User: How does this minibinder sit on HsaB, the reductase subunit of a flavin-dependent monooxygenase?

Target: MTSTAVTAATSVSTIDPAHFRSVMRHLPTGVAAVCSTNPRTATPCGLIVGTFASLSLDPPWVTFSVARTSTSWPAIARNGHFSVSLLADGQQPVCTALAGKNPDKFRSLEWEMSAYGTPHIHGSLGWIDCTLLHQLDGGDHHLIIAAVRDITAAGGGDPLIFHGGRLGSFRETTAA

Starting binder: RSYEDLSEEEKEQLKKEFEEAEAKAIEIAKAMGLSGNELQSEVFRLLLEGGYETDFSGAIYYSNR

In silico complex, binder last:
């Protein structure tokens, strides 16, 4: 057996992070606010995710990823319950506020406490009230699976879209 | 590290850092002639790209610069 065959079979493919990001930016995502109440301080907490998705209809589960460095996630996870607000076009300031690591990031937001003790952001397309089921290893992220306790459609509107490192709006292609 | 593990001095520093980063991003976006949703979208982009460490989890920064 020649070393050439072994070397070819064991070639390591490395992915440059900048190249990885340059390709992944082409995939558009929605934007969602994951909000809870810190059980130790009784204050609202939350963060923004671009990876929120449905996972299962029966049982009704959702999923998203959270960076291991998130300063907001530990309190959300400790509570074990949270609400997801599906952000609409025009809610760019909600993204800016919740992306901040300042302790008073809810001060500028319009929100109300849900029946489950977790914040709903006003103006959103809908709200999903969740119980944390699994926090799995996702490398430099946690992969979250949550059960849906309740789900509410709000009024109509266009979604907020994250694409190419920018927030934008959806434009529907109309039939002629 | 959770917010509740921070000293009051550390919390005040984080608040100041955010307010300064946001104010700078707003100034830059306004200088570009942006308003409304376009201004706010650019503010968010500038926070992500301009070295402010955000709490935007699950998203991978897209940098071509």
């Amino acid at each position: 057996m020649t070393s050439t065959a072994v070397t070819a079979a064991t070639s390591v493919s490395t992915i440059d992070p900048a190249h990885f990001r340059s390709v992944m930016r082409h995939l558009p995502t929605g934007v969602a606010a994951v909000c809870s109440t810190n059980p130790r301080t009784a204050t609202p907490c939350g963060l923004i995710v671009g990876t929120f998705a449905s996972l299962s209809l029966d049982p009704p589960w959702v999923t998203f990823s959270v960076a291991r460095t998130s300063t907001s996630w530990p309190a959300i996870a400790r509570n074990g319950h949270f609400s997801v607000s599906l952000l609409a076009d025009g809610q760019q300031p909600v993204c800016t506020a919740l992306a901040g690591k300042n302790p008073d990031k809810f001060r500028s937001l319009e929100w109300e406490m849900s029946a489950y003790g977790t914040p709903h952001i006003h103006g959103s397309l809908g709200w999903i009230d969740c119980t944390l089921l699994h926090q799995l290893d996702g490398g430099d992220h946690h992969l979250i699976i949550a059960a849906v306790r309740d789900i509410t459609a709000a009024g109509g509107g266009d979604p907020l879209i994250f694409h190419g490192g920018r927030l934008g709006s959806f434009r529907e292609t109309t039939a002629a | 590290r959770s917010y509740e593990d921070l000293s009051e001095e550390e919390k005040e520093q984080l608040k100041k850092e955010f307010e300064e980063a946001e104010a700078k991003a707003i100034e830059i976006a306004k200088a570009m002639g942006l308003s409304g949703n376009e201004l706010q979208s650019e503010v968010f982009r500038l926070l992500l790209e301009g070295g402010y460490e955000t709490d935007f989890s699950g998203a991978i920064y897209y940098s071509n610069r």

Model: Binder Phe44 and Phe56 meet target Phe162, while the binder's loop residues Asp55 and Ser57 hydrogen-bond to the target's backbone. All structures and outcomes here are computed, not measured. Mutations are in the binder, and the contact partners named belong to the target. Each candidate is compared with the parent, the best design so far, and replaces it only by improving on it.

User: What does S2T+E22L+D55L do?

Model: Ser2 touches Pro74, Glu22 touches Thr96, and Asp55 bonds with Ser70, Ser72 and Lys105. This candidate is predicted to diminish binding. Leu55 merely rests against Ala99, so the lost polar bonds are the likely cost.

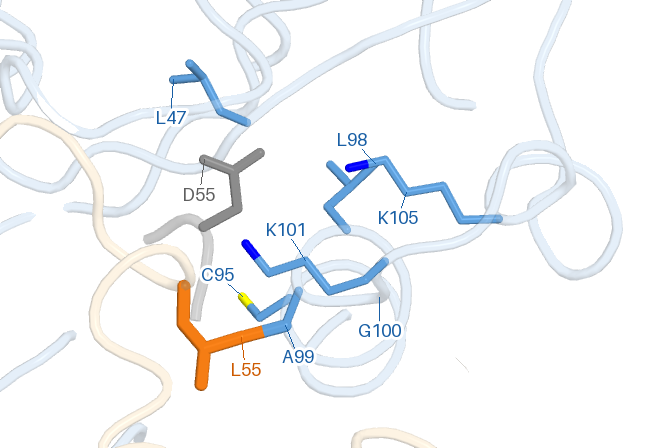
D55L near target Ala99 and Lys105, with the old side chain gray, the new one orange and target residues blue. Throughout, dashed lines are the polar contacts of just the one model drawn; the text goes by what most predictions agree on, which may be fewer bonds.

User: And E42N+Y52M+Y61V?

Model: Glu42 pairs with Arg166, Tyr52 bonds to Lys101's backbone, and Tyr61 grazes Arg21. Binding is predicted to diminish. Val61 reaches Met24, but Asn42 and Met52 lose their partners, which probably outweighs that gain.

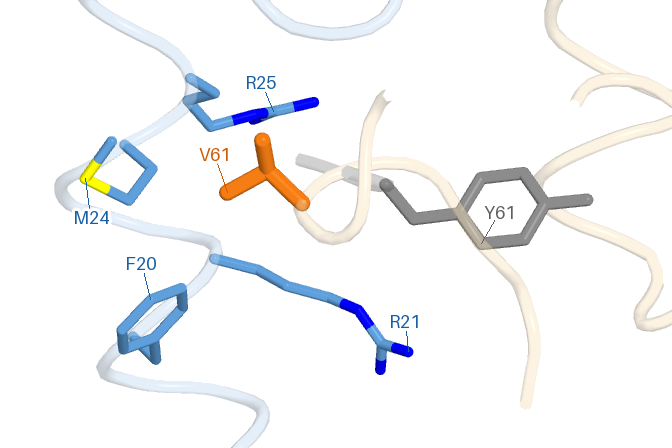
Y61V near target Arg21 and Met24, with the old binder superimposed.

User: What about K11L+E53M?

Model: Lys11, in the first helix, touches Pro103, and loop residue Glu53 skims Lys101. The pair is predicted to boost binding greatly, making this the parent. Leu11 keeps Pro103, and Met53 settles against Thr96 and Ala99. Added nonpolar packing may explain it, though neither mutation is isolated.

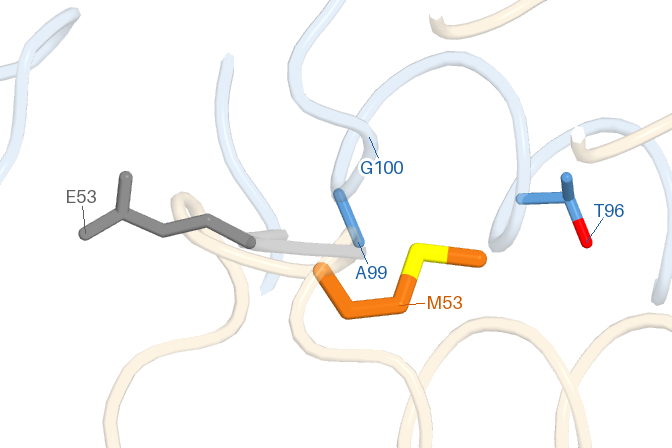
E53M near target Thr96 and Ala99, with the old binder superimposed.

User: How does Y52W+I60E+N64Y fare?

Model: Tyr52 and Ile60 make backbone bonds to Lys101 and Arg21 respectively, while Asn64 has no lasting partner. These mutations are predicted to boost binding and are carried forward. Trp52 keeps its bond and also lies against Lys101, plausibly thanks to its broader ring. Glu60 and Tyr64 make little or no contact.

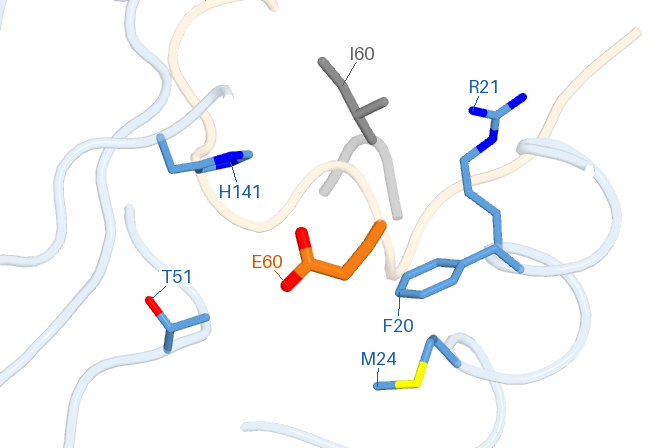
I60E near target Arg21 and His141, with the old binder superimposed.

User: And F18R+N37Y+M53H?

Model: Phe18, in the first helix, covers Gly100 through Asn102, Asn37 brushes Asp89, and Met53 touches Thr96, Ala99 and Gly100. Predicted binding diminishes sharply. Arg18 gains backbone bonds and Tyr37 meets Asp89, but His53 keeps only Ala99. The patch around target Gly100 seems to prefer nonpolar cover.

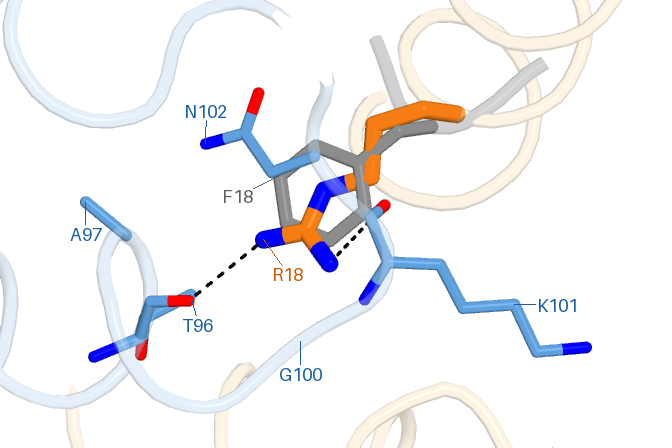
F18R near target Thr96 and Lys101.

User: What happens with Q40E+S41Q+F44W?

Model: In the second helix, Gln40 and Ser41 contact Gln92, while Phe44 nestles among Cys95, Phe162 and Leu167. The combination is predicted to diminish binding greatly. Trp44 reaches further, but both Gln92 contacts vanish and binder Leu48 leaves Phe162. The bigger ring may displace its neighbours.

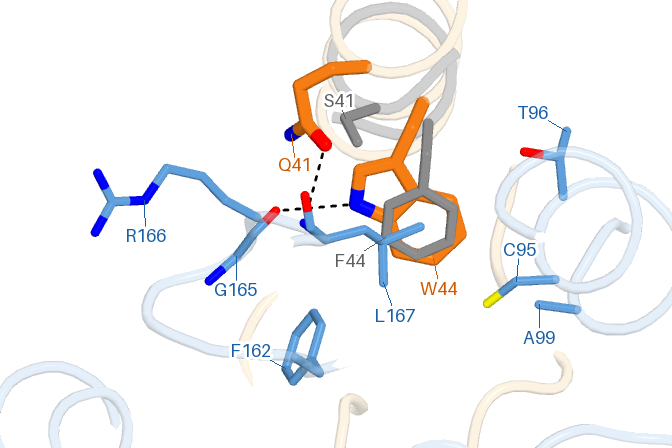
F44W+S41Q near target Cys95, Phe162 and Leu167.

User: And L14V+E60S?

Model: Leu14 touches Lys101 and Pro103, and Glu60 grazes Arg21 and His141. Predicted binding is essentially unchanged. Val14 retains both partners and Ser60 stays peripheral, suggesting that shorter side chains suffice.

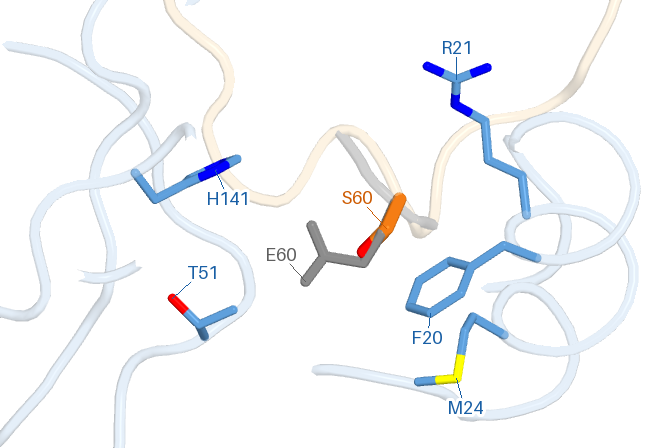
E60S near target Arg21 and Met24.

User: What about F44I+D55E?

Model: Phe44 fills its nonpolar patch, and Asp55 in this parent bonds with Ile48, Ser70, Thr71, Ser72, Ala99 and Lys105. Changing both is predicted to diminish binding severely. Ile44 loses Cys95 and Phe162, and Glu55 loses the entire network. Side-chain length apparently matters even when charge is preserved.

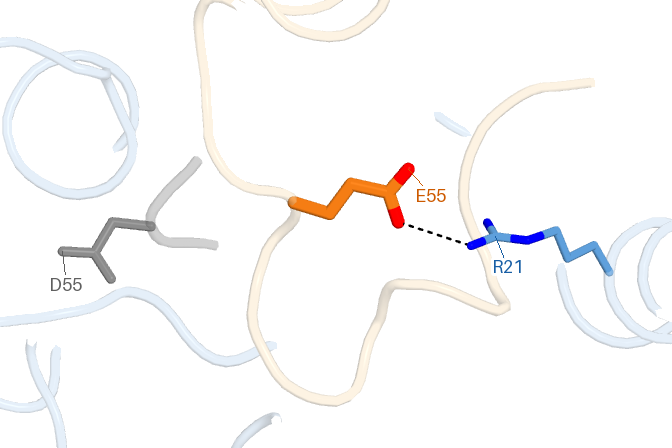
D55E near target Arg21, with the old binder superimposed.

User: How about S41N+T54A+S57N?

Model: Ser41 bonds to Gln92 and Leu167, Thr54 to Ala99, and Ser57 to Ile48, Gly50 and Ala67. The candidate is predicted to diminish binding. Those bonds all survive, and although binder Asp55 loses its bond to Ser72's backbone, the contacts give no clear explanation.

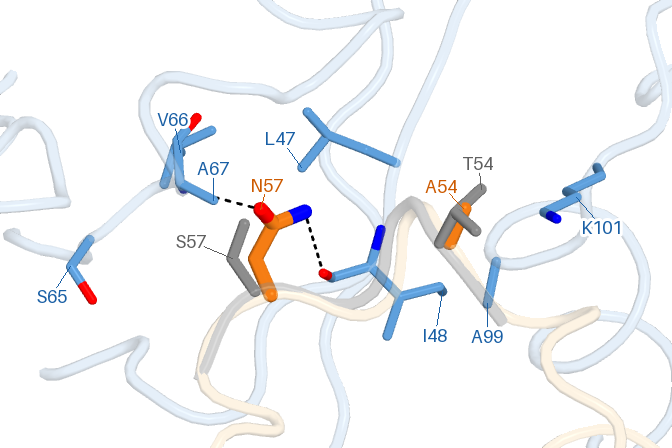
S57N+T54A near target Ile48, Ala67 and Ala99.

User: And S2L+E60Y+Y61M?

Model: These loop residues only skim Thr71, Arg21, Met24 and His141. Binding is predicted to hold steady. Leu2 gains packing with Thr71 and Pro74, perhaps too near the rim to matter, and the others stay loose.

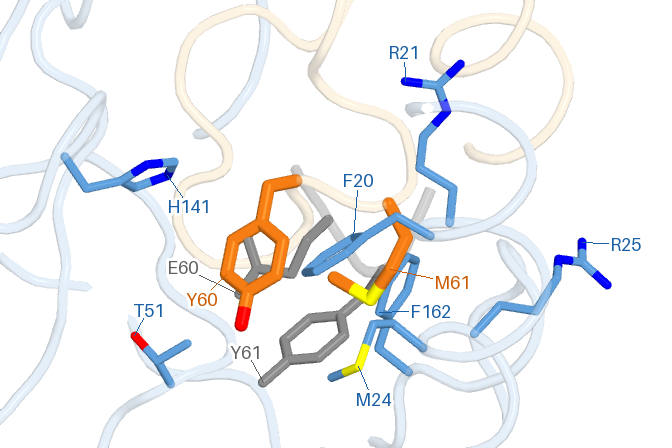
E60Y+Y61M near target Arg21 and Met24.

User: What does F44I+S57V do?

Model: Phe44 contacts Cys95, Phe162 and Leu167, and Ser57's hydroxyl bonds to Ala67's backbone. Together the mutations are predicted to diminish binding sharply. Ile44 again gives up Cys95 and Phe162, and Val57 lacks the hydroxyl. Either loss could be responsible.

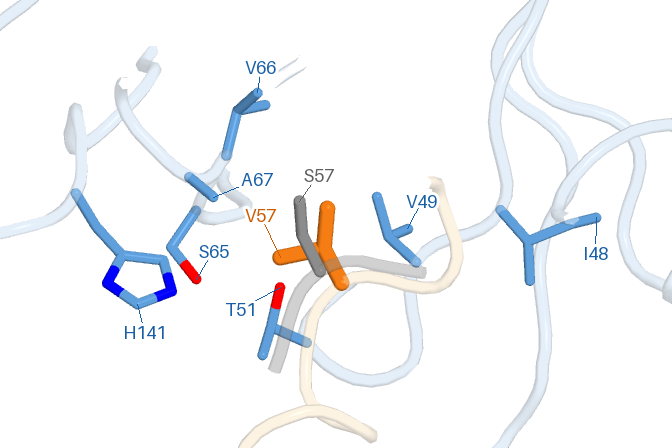
S57V near target Val49, Val66 and Ala67.

User: And S41Y+R45G+T54Y?

Model: Ser41 bonds to Gln92 and Leu167, Arg45 lies against Arg166 despite their like charges, and Thr54 bonds to Ala99. Binding is predicted to diminish greatly. Tyr41 trades serine's bonds for one with Asp89, and Gly45 loses contact. The trade may be poor, and glycine may also loosen the helix.

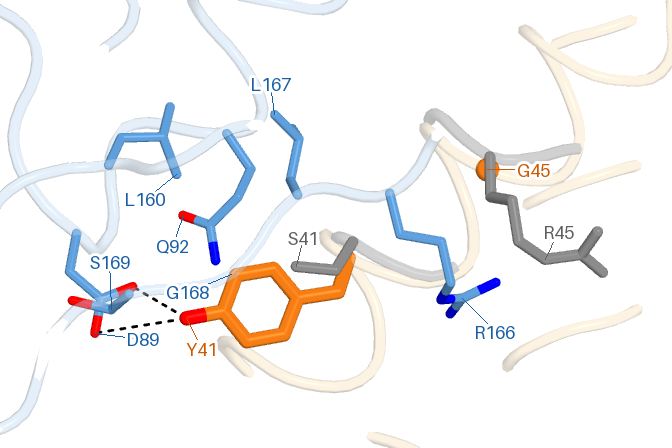
S41Y+R45G near target Asp89, Gln92 and Arg166.

User: What about S63N+R65N?

Model: Both tail residues just brush Arg21. No appreciable change in binding is predicted. Asn63 remains marginal and Asn65 has no stable partner, so the tip probably contributes little.

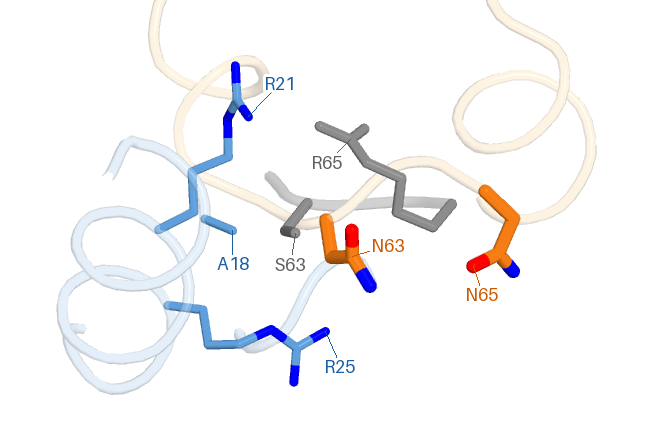
S63N+R65N near target Arg21 and Arg25.

User: And E4D+L14I?

Model: Glu4 bonds with Asn38, Arg40 and Arg78, and Leu14 touches Lys101 and Pro103. Predicted binding stays about level. Both replacements keep those partners, presumably because they preserve the original chemistry.

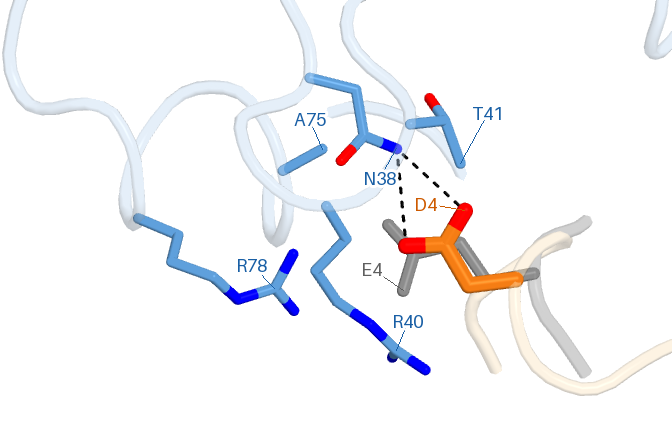
E4D near target Asn38, Arg40 and Arg78.

User: How does N37Y+S41L+T54L fare?

Model: Asn37 skims Asp89 and Gln92, Ser41 bonds to Gln92 and Leu167, and Thr54 bonds to Ala99. This set is predicted to diminish binding severely. Tyr37 adds hydrogen bonds and Leu54 keeps its own, but Leu41 offers only packing. That again hints at a need for a small polar residue there.

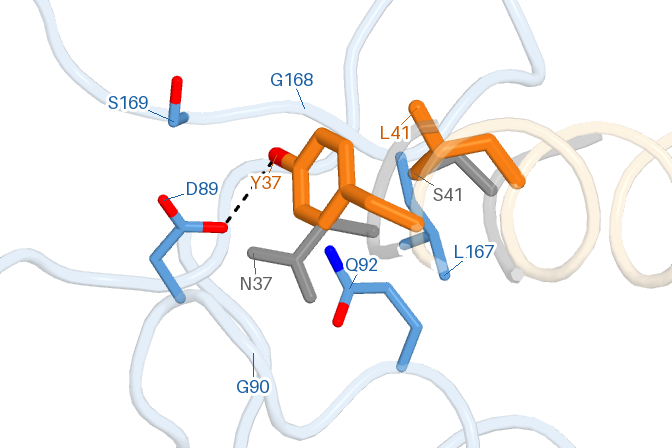
N37Y+S41L near target Asp89, Gln92 and Leu167.

User: And K15R+D55S+E60Q?

Model: Lys15 touches Pro103 and Asp104, Asp55 holds its polar network, and Glu60 grazes Arg21. The mutations are predicted to diminish binding. Arg15 forms a salt bridge with Asp104 and Gln60 meets Met24, but Ser55 abandons the network, probably the greater effect.

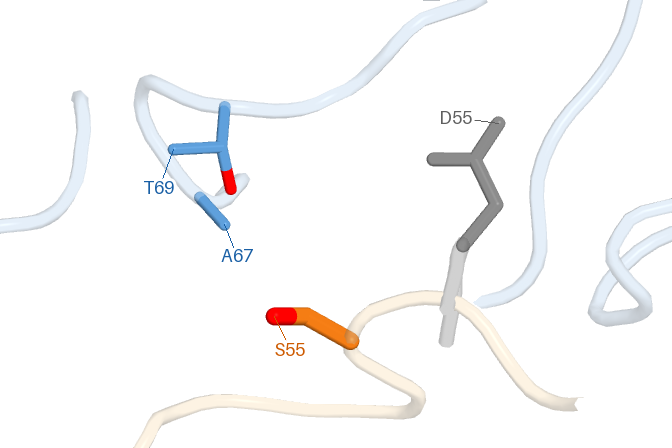
D55S near target Ala67 and Thr69, with the old binder superimposed.

User: What about S2H+N37K+E60F?

Model: Ser2 lightly contacts Thr71, Asn37 brushes Asp89, and Glu60 skims His141. Binding is predicted to diminish. Yet His2 meets Pro74, Lys37 pairs with Asp89, and Phe60 rests on Phe20 and His141. Binder Leu14 loses Lys101, but the cause remains unclear.

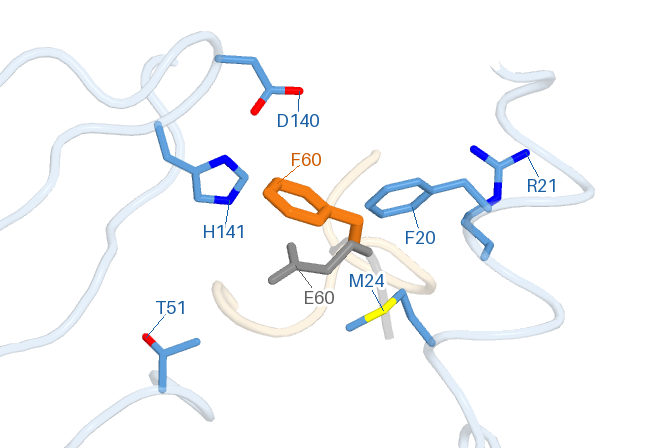
E60F near target Phe20 and His141.

User: Which design is best overall?

Model: The one carrying K11L+Y52W+E53M+I60E+N64Y, which together are predicted to boost binding greatly over the start, with a confidently modelled interface.

Final binder: RSYEDLSEEELEQLKKEFEEAEAKAIEIAKAMGLSGNELQSEVFRLLLEGGWMTDFSGAEYYSYR

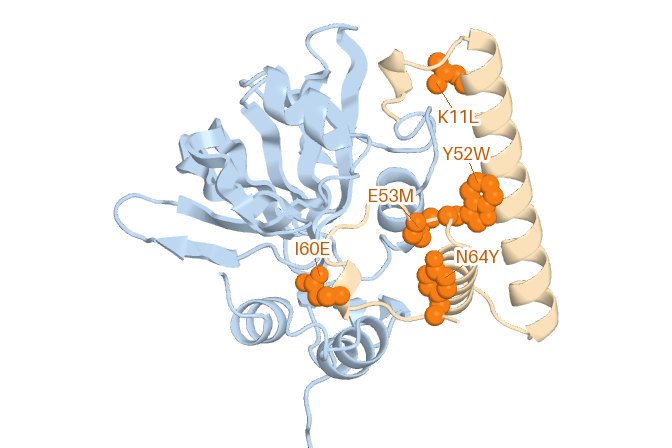
The final complex, with the target pale blue, the binder pale orange and side chains that differ from the start as orange spheres.

User: What does this target want from a binder?

Model: The predictions favor nonpolar cover from target Thr96 to Pro103, supplied by binder Leu11, Phe18, Trp52 and Met53. They also favor binder Phe44 and Phe56 against target Cys95 and Phe162, small hydroxyl side chains at binder Ser41 and Ser57, and the short carboxylate of binder Asp55 beside target Ser70, Ser72 and Lys105. Because mutations come in groups, these individual roles are inferences.

Binder positions 4 and 14 appear to accept conservative swaps, while extra contacts at the edges bring no evident gain. The predictions argue against replacing Asp55, resizing Phe44, enlarging either serine, or putting polar residues at binder positions 18 and 53.